Mutational analysis of a helical minibinder against the probable acrEF/envCD operon repressor

The target was the probable acrEF/envCD operon repressor of Escherichia coli O157:H7: MAKRTKAEALKTRQELIETAIAQFAQHGVSKTTLNDIADAANVTRGAIYWHFENKTQLFNEMWLQQPSLRELIQEHLTAGLEHDPFQQLREKLIVGLQYIAKIPRQQALLKILYHKCEFNDEMLAEGVIREKMGFNPQTLREVLQACQQQGCVANNLDLDVVMIIIDGAFSGIVQNWLMNMAGYDLYKQAPALVDNVLRMFMPDENITKLIHQTNELSVM

The starting design was a minibinder of 74 residues: MTIEELIEDAEETVEKVVKTLKLIVKLLKNGDDEDIEDAKEVLEVMRDFLEKYIEEFFEDLEELIEEIEEELEQ

Predicted starting complex, target first:
């Protein structure tokens, strides 16, 4: 059946994409040619043209086929947390960092995104790639709104600002870790990193409780 | 395989062949020995792919003919 020949070609095409990911992560997108990818994959220079017209087509397909981080971690998330949006958020952030810490392919893709690519107008938009590799803004806002409604995130905070801080903190953590992965154990540190970032958004109830405790002692 | 699936499959294959032939024209117009050799290799890969694809396509046609013949006998 015609599907067998196309399936074999798709397998070869996917092997070229995986080779390209490794080459881009090591040498950079601009310094890697289709011919470099062909050589690394043990195919001829001409044969790679059957699969890809140019490097930009390969680059774009690499990202378009990539599942979102949320899809990739779904099986590692605790079921039944709909009533606890703060723990839901906390777990997604921790598991997301832990997935990145353990999965070399994800590490390579993030190295390309953060350190090895200068984006141009022909490439898939950087924003689309960043959303796939990180937070969906609307989903994050909805969870944060639910956290405010339940008193887990302070009600006086502008959620646009909170989202900017969360994105900046976790992208920065990942970017810096990728530059020196032997520097610390991201997997083990993920809970502490997440908890310290999320603490910035907790209600100021400790100050309120201290004020109430002081007033109660005065009345006694 | 349904006829609708066969149509989609053929359309994708023809599009890939046309794009590849256009790329080959560009390589031959550049005219240096390396580009000419690349064009030759792409033509050889495309020929080998199409030979197998057409053989499998004929198999699919035979299956469809048999299915129609069975339906007409009912």
């Amino acid at each position: 059946m015609a599907k067998r020949t196309k399936a074999e070609a798709l397998k070869t095409r996917q092997e070229l994409i995986e080779t390209a990911i490794a080459q881009f992560a090591q040498h950079g997108v601009s310094k890697t040619t289709l011919n470099d990818i062909a050589d690394a994959a043990n195919v001829t220079r001409g044969a790679i043209y059957w699969h890809f017209e140019n490097k930009t087509q390969l680059f774009n397909e690499m990202w378009l086929q990539q599942p979102s981080l949320r899809e990739l971690i779904q099986e590692h998330l605790t079921a039944g947390l709909e009533h606890d949006p703060f723990q839901q958020l906390r777990e997604k952030l921790i598991v997301g960092l832990q997935y990145i810490a353990k999965i070399p392919r994800q590490q390579a893709l993030l190295k390309i995104l953060y350190h090895k690519c200068e984006f141009n107008d022909e490439m898939l938009a950087e924003g689309v790639i960043r959303e796939k590799m990180g937070f969906n803004p609307q989903t994050l806002r909805e969870v944060l709104q639910a956290c405010q409604q339940q008193g887990c995130v302070a009600n006086n905070l502008d959620l646009d600002v909170v989202m900017i801080i969360i994105d900046g903190a976790f992208s920065g953590i990942v970017q810096n870790w990728l530059m020196n992965m032997a520097g610390y154990d991201l997997y083990k540190q993920a809970p502490a990193l997440v908890d310290n970032v999320l603490r910035m958004f907790m209600p100021d109830e400790n100050i309120t409780k201290l004020i109430h405790q002081t007033n109660e002692l005065s009345v006694m | 395989m349904t006829i609708e699936e066969l149509i989609e499959d053929a359309e994708e294959t023809v599009e890939k062949v046309v794009k590849t032939l256009k790329l080959i024209v560009k390589l031959l117009k550049n005219g240096d020995d390396e580009d000419i050799e690349d064009a030759k290799e792409v033509l050889e890969v495309m020929r080998d792919f199409l030979e197998k694809y057409i053989e499998e396509f004929f198999e699919d046609l035979e299956e469809l003919i048999e299915e129609i013949e069975e339906e007409l006998e009912q």

The site comprised the target's basic N-terminal segment (K3, R4, T5, K6, A9) and a mostly helical patch (N35, T44 to A47, Y49, W50, F52, E53). Two binder helices lay across it, presenting acidic side chains to the basic residues and largely nonpolar ones to the aromatic rings. All structures were computed, and each reported effect rests on a model's assessment of the interface, with no experimental measurement.

1. The first mutant combined K to Q at position 16 with K to R at position 19, and was predicted to perform better than the starting design. On the first helix, Q16 kept the lysine's contact with target W50 and added a hydrogen bond to its backbone. Whereas K19 had lacked a stable partner, R19 bonded to the same backbone and rested against target E53. Either new bond may have helped, and this mutant became the running best.

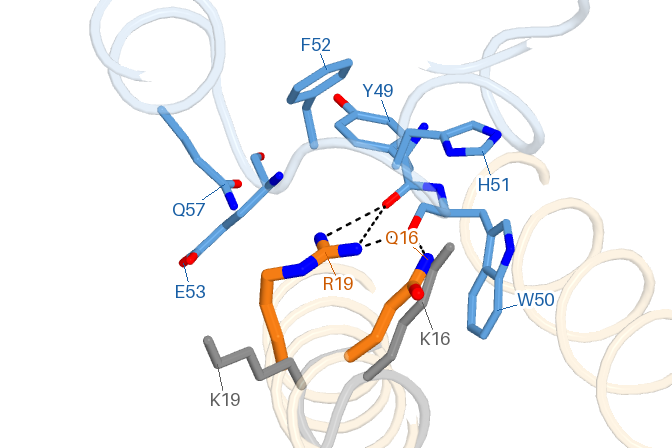
K to Q at position 16 and K to R at position 19 near target W50 and E53, with old side chains gray, new ones orange and target residues blue. In every panel, a dashed line is a polar contact in that particular model; the text counts only contacts that most of the models share.

2. R to K at position 19 with D to N at position 38 behaved in the model as a compromised binder. K19 lost both of arginine's contacts, while N38, on the second helix, stayed against target Y49 but gave up the salt bridge to target R45. The two losses could not be weighed separately, and neither mutation was kept.

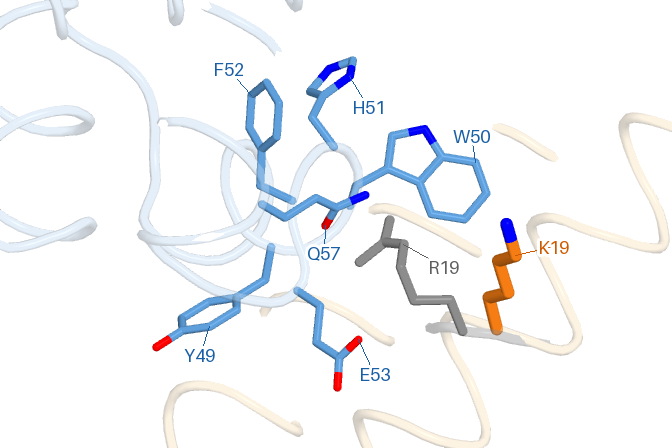
R to K at position 19, beside target W50 and E53.

3. When E to S at position 41 and E to D at position 56 were applied, predicted binding stayed about flat. S41 preserved the hydrogen bond to the backbone of target G46. D56 still bonded to target T5, although its packing moved from target R4 and T5 to M1 and A2. The shorter side chains apparently sufficed for these bonds, and the running best was unchanged.

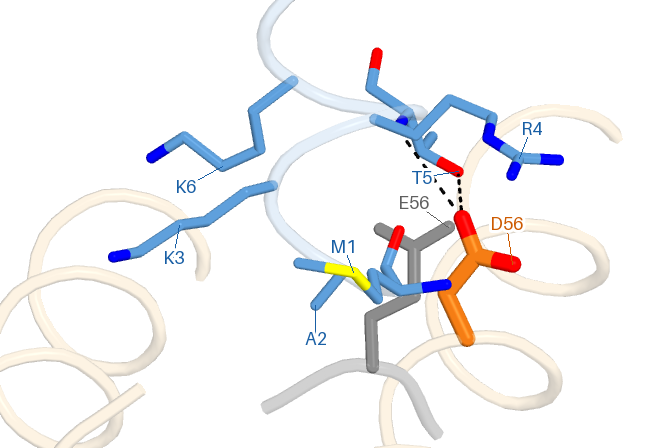
E to D at position 56, with target M1 to K6.

4. Under Q to R at position 16, R to K at position 19 and K to E at position 52, computed binding was far worse. R16 retained its contacts with target W50 but lay close to target R13, and K19 again disengaged. E52 traded contact with target T5 for proximity to target E8. Repulsion within these two like-charged pairs plausibly contributed, and the mutant was discarded.

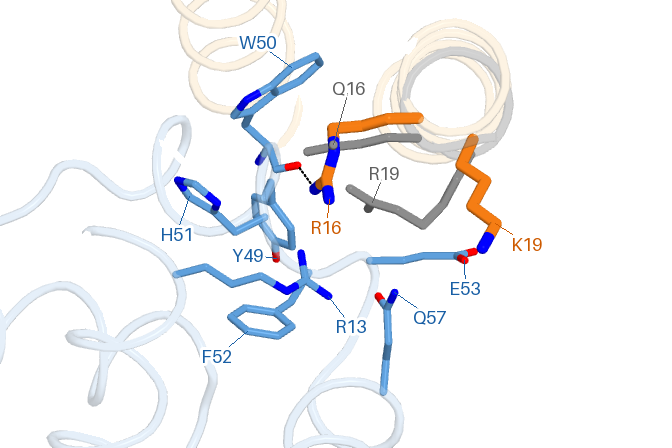
Q to R at position 16 and R to K at position 19, with target R13, W50 and E53.

5. With V to F at both positions 42 and 45, the modelled complex seemed far more loosely bound. In the running best, V42 had touched target G46, Y49 and W50, and V45 had touched W50. The mutant could not be placed reliably and was dropped, so crowding by at least one ring remained a conjecture.

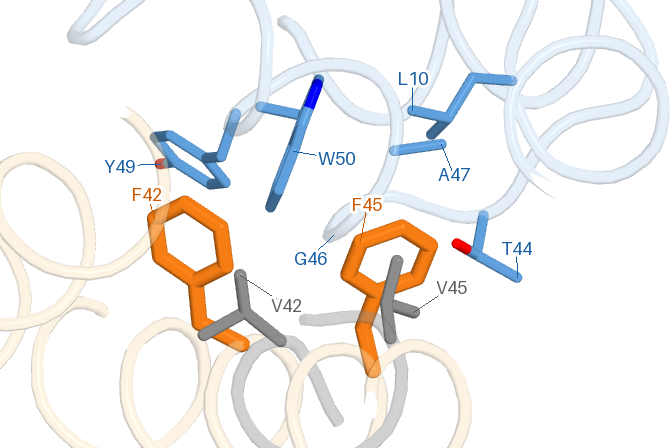
V to F at positions 42 and 45, with target G46, A47, Y49 and W50.

6. The mutant carrying R to Y at position 19 and F to E at position 57 was predicted to perform worse than the running best. Y19 exchanged the hydrogen bond to target W50 for bonds to target Q57 and the backbone of target E53. Position 57, previously unengaged, only grazed target A2. Several binder contacts with target K6 disappeared, perhaps outweighing the new bonds, and the pair was set aside.

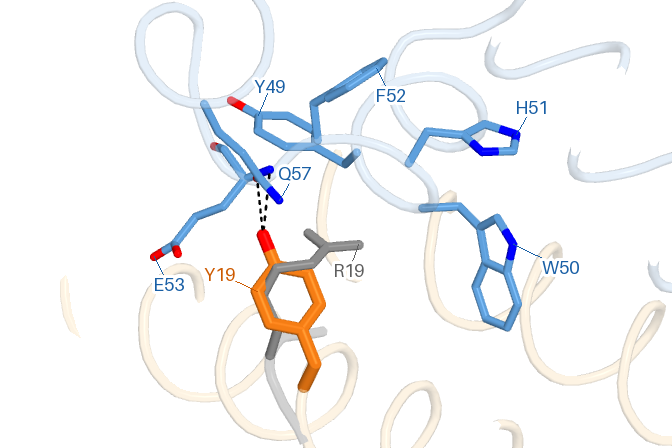
R to Y at position 19, near target W50, E53 and Q57.

7. F to M at position 49 with E to Y at position 56 behaved computationally as a severely compromised binder. The mutations removed a ring that had lain against target T5, K6, A9 and W50, and a carboxylate that had hydrogen-bonded to T5. Both may have anchored the N-terminal segment, but the rejected mutant's placement was too uncertain to show this.

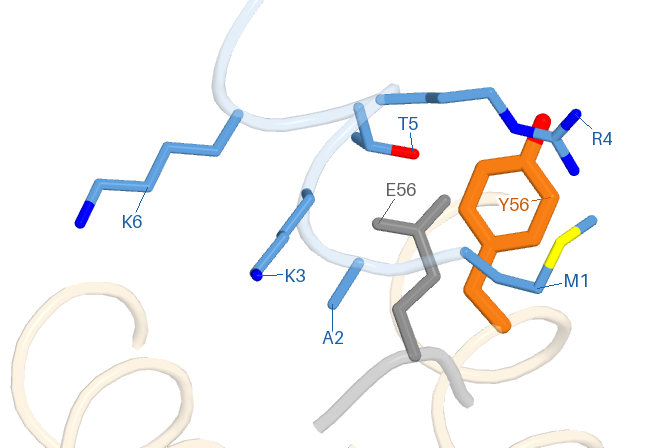
E to Y at position 56, with target M1 to K6.

8. When L to F at position 27, D to N at position 38 and E to S at position 41 were applied, predicted binding went up. Unlike leucine, F27 reached target Y49. N38 again kept that tyrosine while losing target R45, and S41 maintained the bond to target G46. Since N38 and S41 had appeared earlier without a gain, the added aromatic contact was a likely contributor, though never tested alone. All three entered the running best.

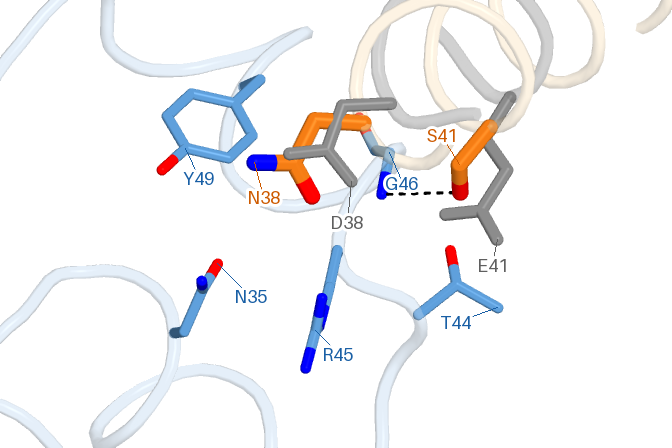
D to N at position 38 and E to S at position 41, near target R45, G46 and Y49.

9. Under T to I at position 20 and V to F at position 42, modelled binding was far worse. Both original residues had contacted target W50, and no dependable arrangement emerged for their replacements, which were dropped. This second large loss involving F42 suggested that there was little room opposite target G46 and Y49.

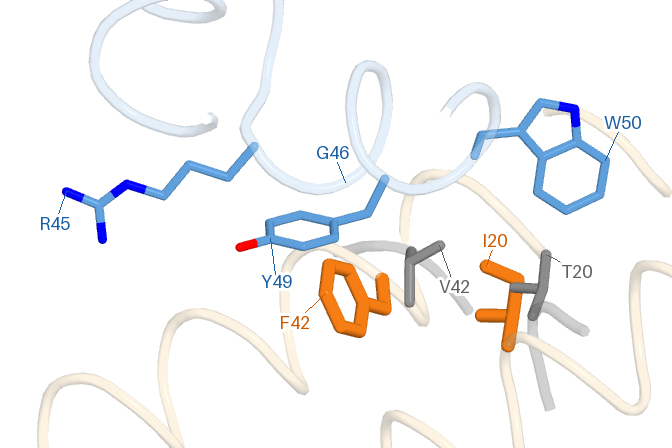
T to I at position 20 and V to F at position 42, with target G46, Y49 and W50.

10. With F to Y at position 49, K to E at position 52 and Y to E at position 53, the predicted complex seemed more loosely bound. The binder shifted, and its Y49 kept target W50 but lost T5 and A9. Binder E52 left target T5 for a salt bridge with R4, while binder E53 lost the tyrosine's packing against target K3 and K6. Together these changes may have loosened the hold on the N-terminal segment, and the running best stood.

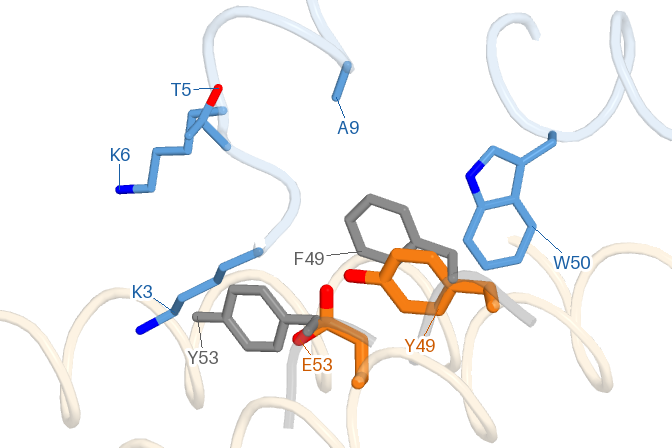
F to Y at position 49 and Y to E at position 53, with target K3, T5, K6, A9 and W50.

11. The mutant combining D to S at position 35, V to T at position 42 and F to Y at position 49 was predicted to perform slightly better than the running best. Position 35 remained outside the interface, and T42 kept only target Y49 among valine's partners. Binder Y49 this time preserved the contacts with target T5, A9 and W50. The contacts did not explain the small gain, but all three mutations were carried forward.

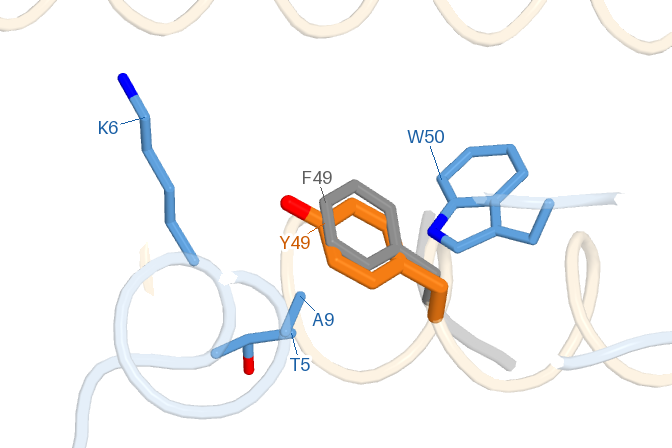
F to Y at position 49, among target T5, K6, A9 and W50.

12. E to N at position 34, Y to K at position 49 and K to S at position 52 yielded a binder modelled as compromised. Position 34 switched its hydrogen bonding from target N35 to R45. K49 retained only target W50, and the shorter S52 scarcely reached target T5. Reduced packing around target T5 and A9 was a plausible cause, and none of the mutations was retained.

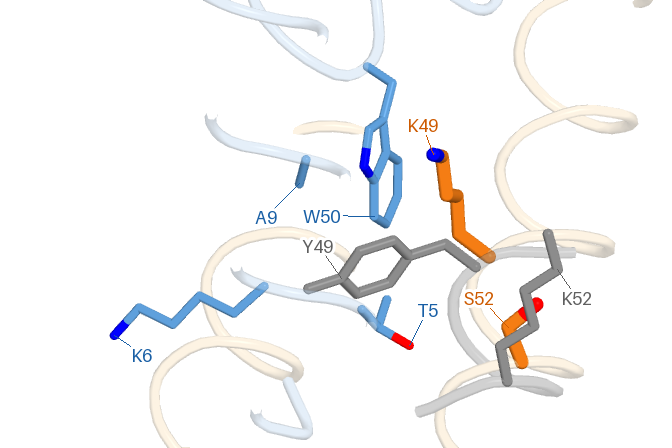
Y to K at position 49 and K to S at position 52, with target T5, A9 and W50.

13. When F to L at position 27, T to L at position 42 and E to W at position 56 were applied, computed binding went down. L27 nearly lost target Y49, although L42 added contacts with target G46 and W50. W56 lay against target M1 and T5 without glutamate's hydrogen bonds to T5 or salt bridge to R4. The extra nonpolar contact apparently failed to compensate, and the mutant was rejected.

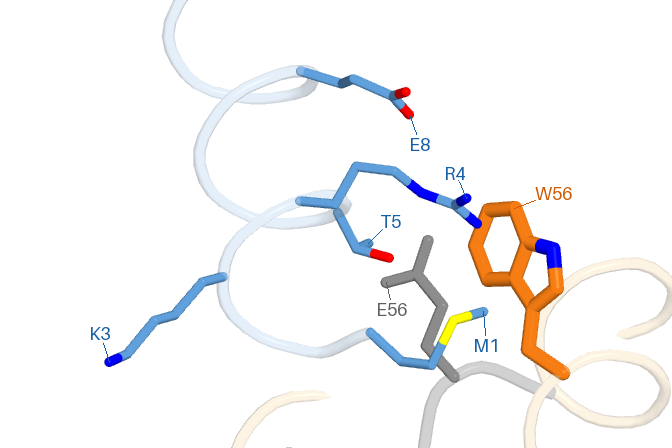
E to W at position 56, near target M1, R4 and T5.

14. Under V to F at position 45 and Y to E at position 53, predicted binding was slightly better. F45 met the same target residues as valine (G46, A47 and W50), perhaps covering them more fully. Binder position 53 stayed marginal, though its new negative charge may have suited nearby target K6. Both mutations were kept, and the tolerance of F45 pointed to F42 as the likelier liability in the fifth mutant.

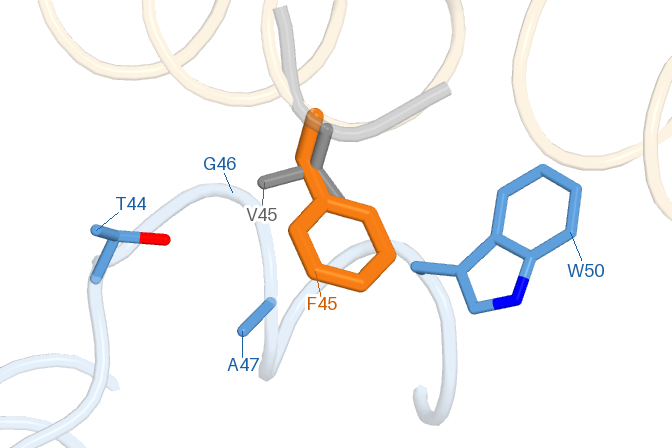
V to F at position 45, beside target G46, A47 and W50.

This last mutant was the best overall and was predicted to bind far better than the starting design, with moderate confidence in its modelled interface: MTIEELIEDAEETVEQVVRTLKLIVKFLKNGDDESIENAKSTLEFMRDYLEKEIEEFFEDLEELIEEIEEELEQ

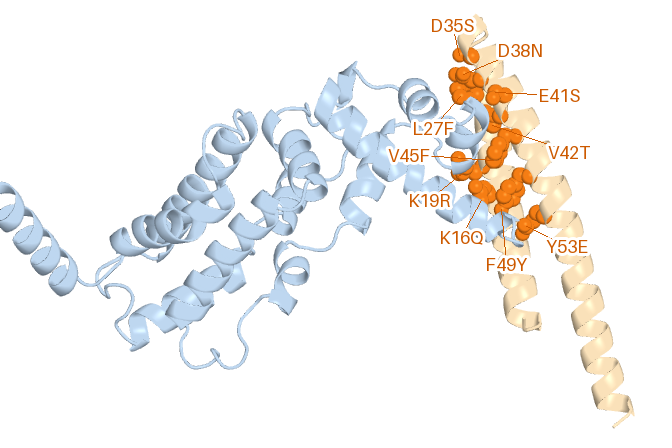
The final complex, with the target pale blue, the binder pale orange and side chains that differ from the start as orange spheres.

The predictions favored a binder that enclosed the target's two aromatic residues, with binder L23, F27, N38 and T42 around target Y49, and binder Q16, T20, F45 and M46 around target W50. They preferred an aromatic ring at binder position 49, bridging target W50 and T5, and a small side chain at position 42. Arginine was preferred at position 19, although it made no steady contact in the final model. Along the target's N-terminal segment, they favored acidic binder residues (D9 and E12 at target K6, E56 and D60 at target R4 and T5), with binder K52 against T5.

Poorer predictions accompanied phenylalanine at position 42, aromatic residues at 56, nonaromatic residues at 49, replacement of K52, and like charges near target R13 or E8. Because every mutant carried several mutations, each of these preferences remained an inference.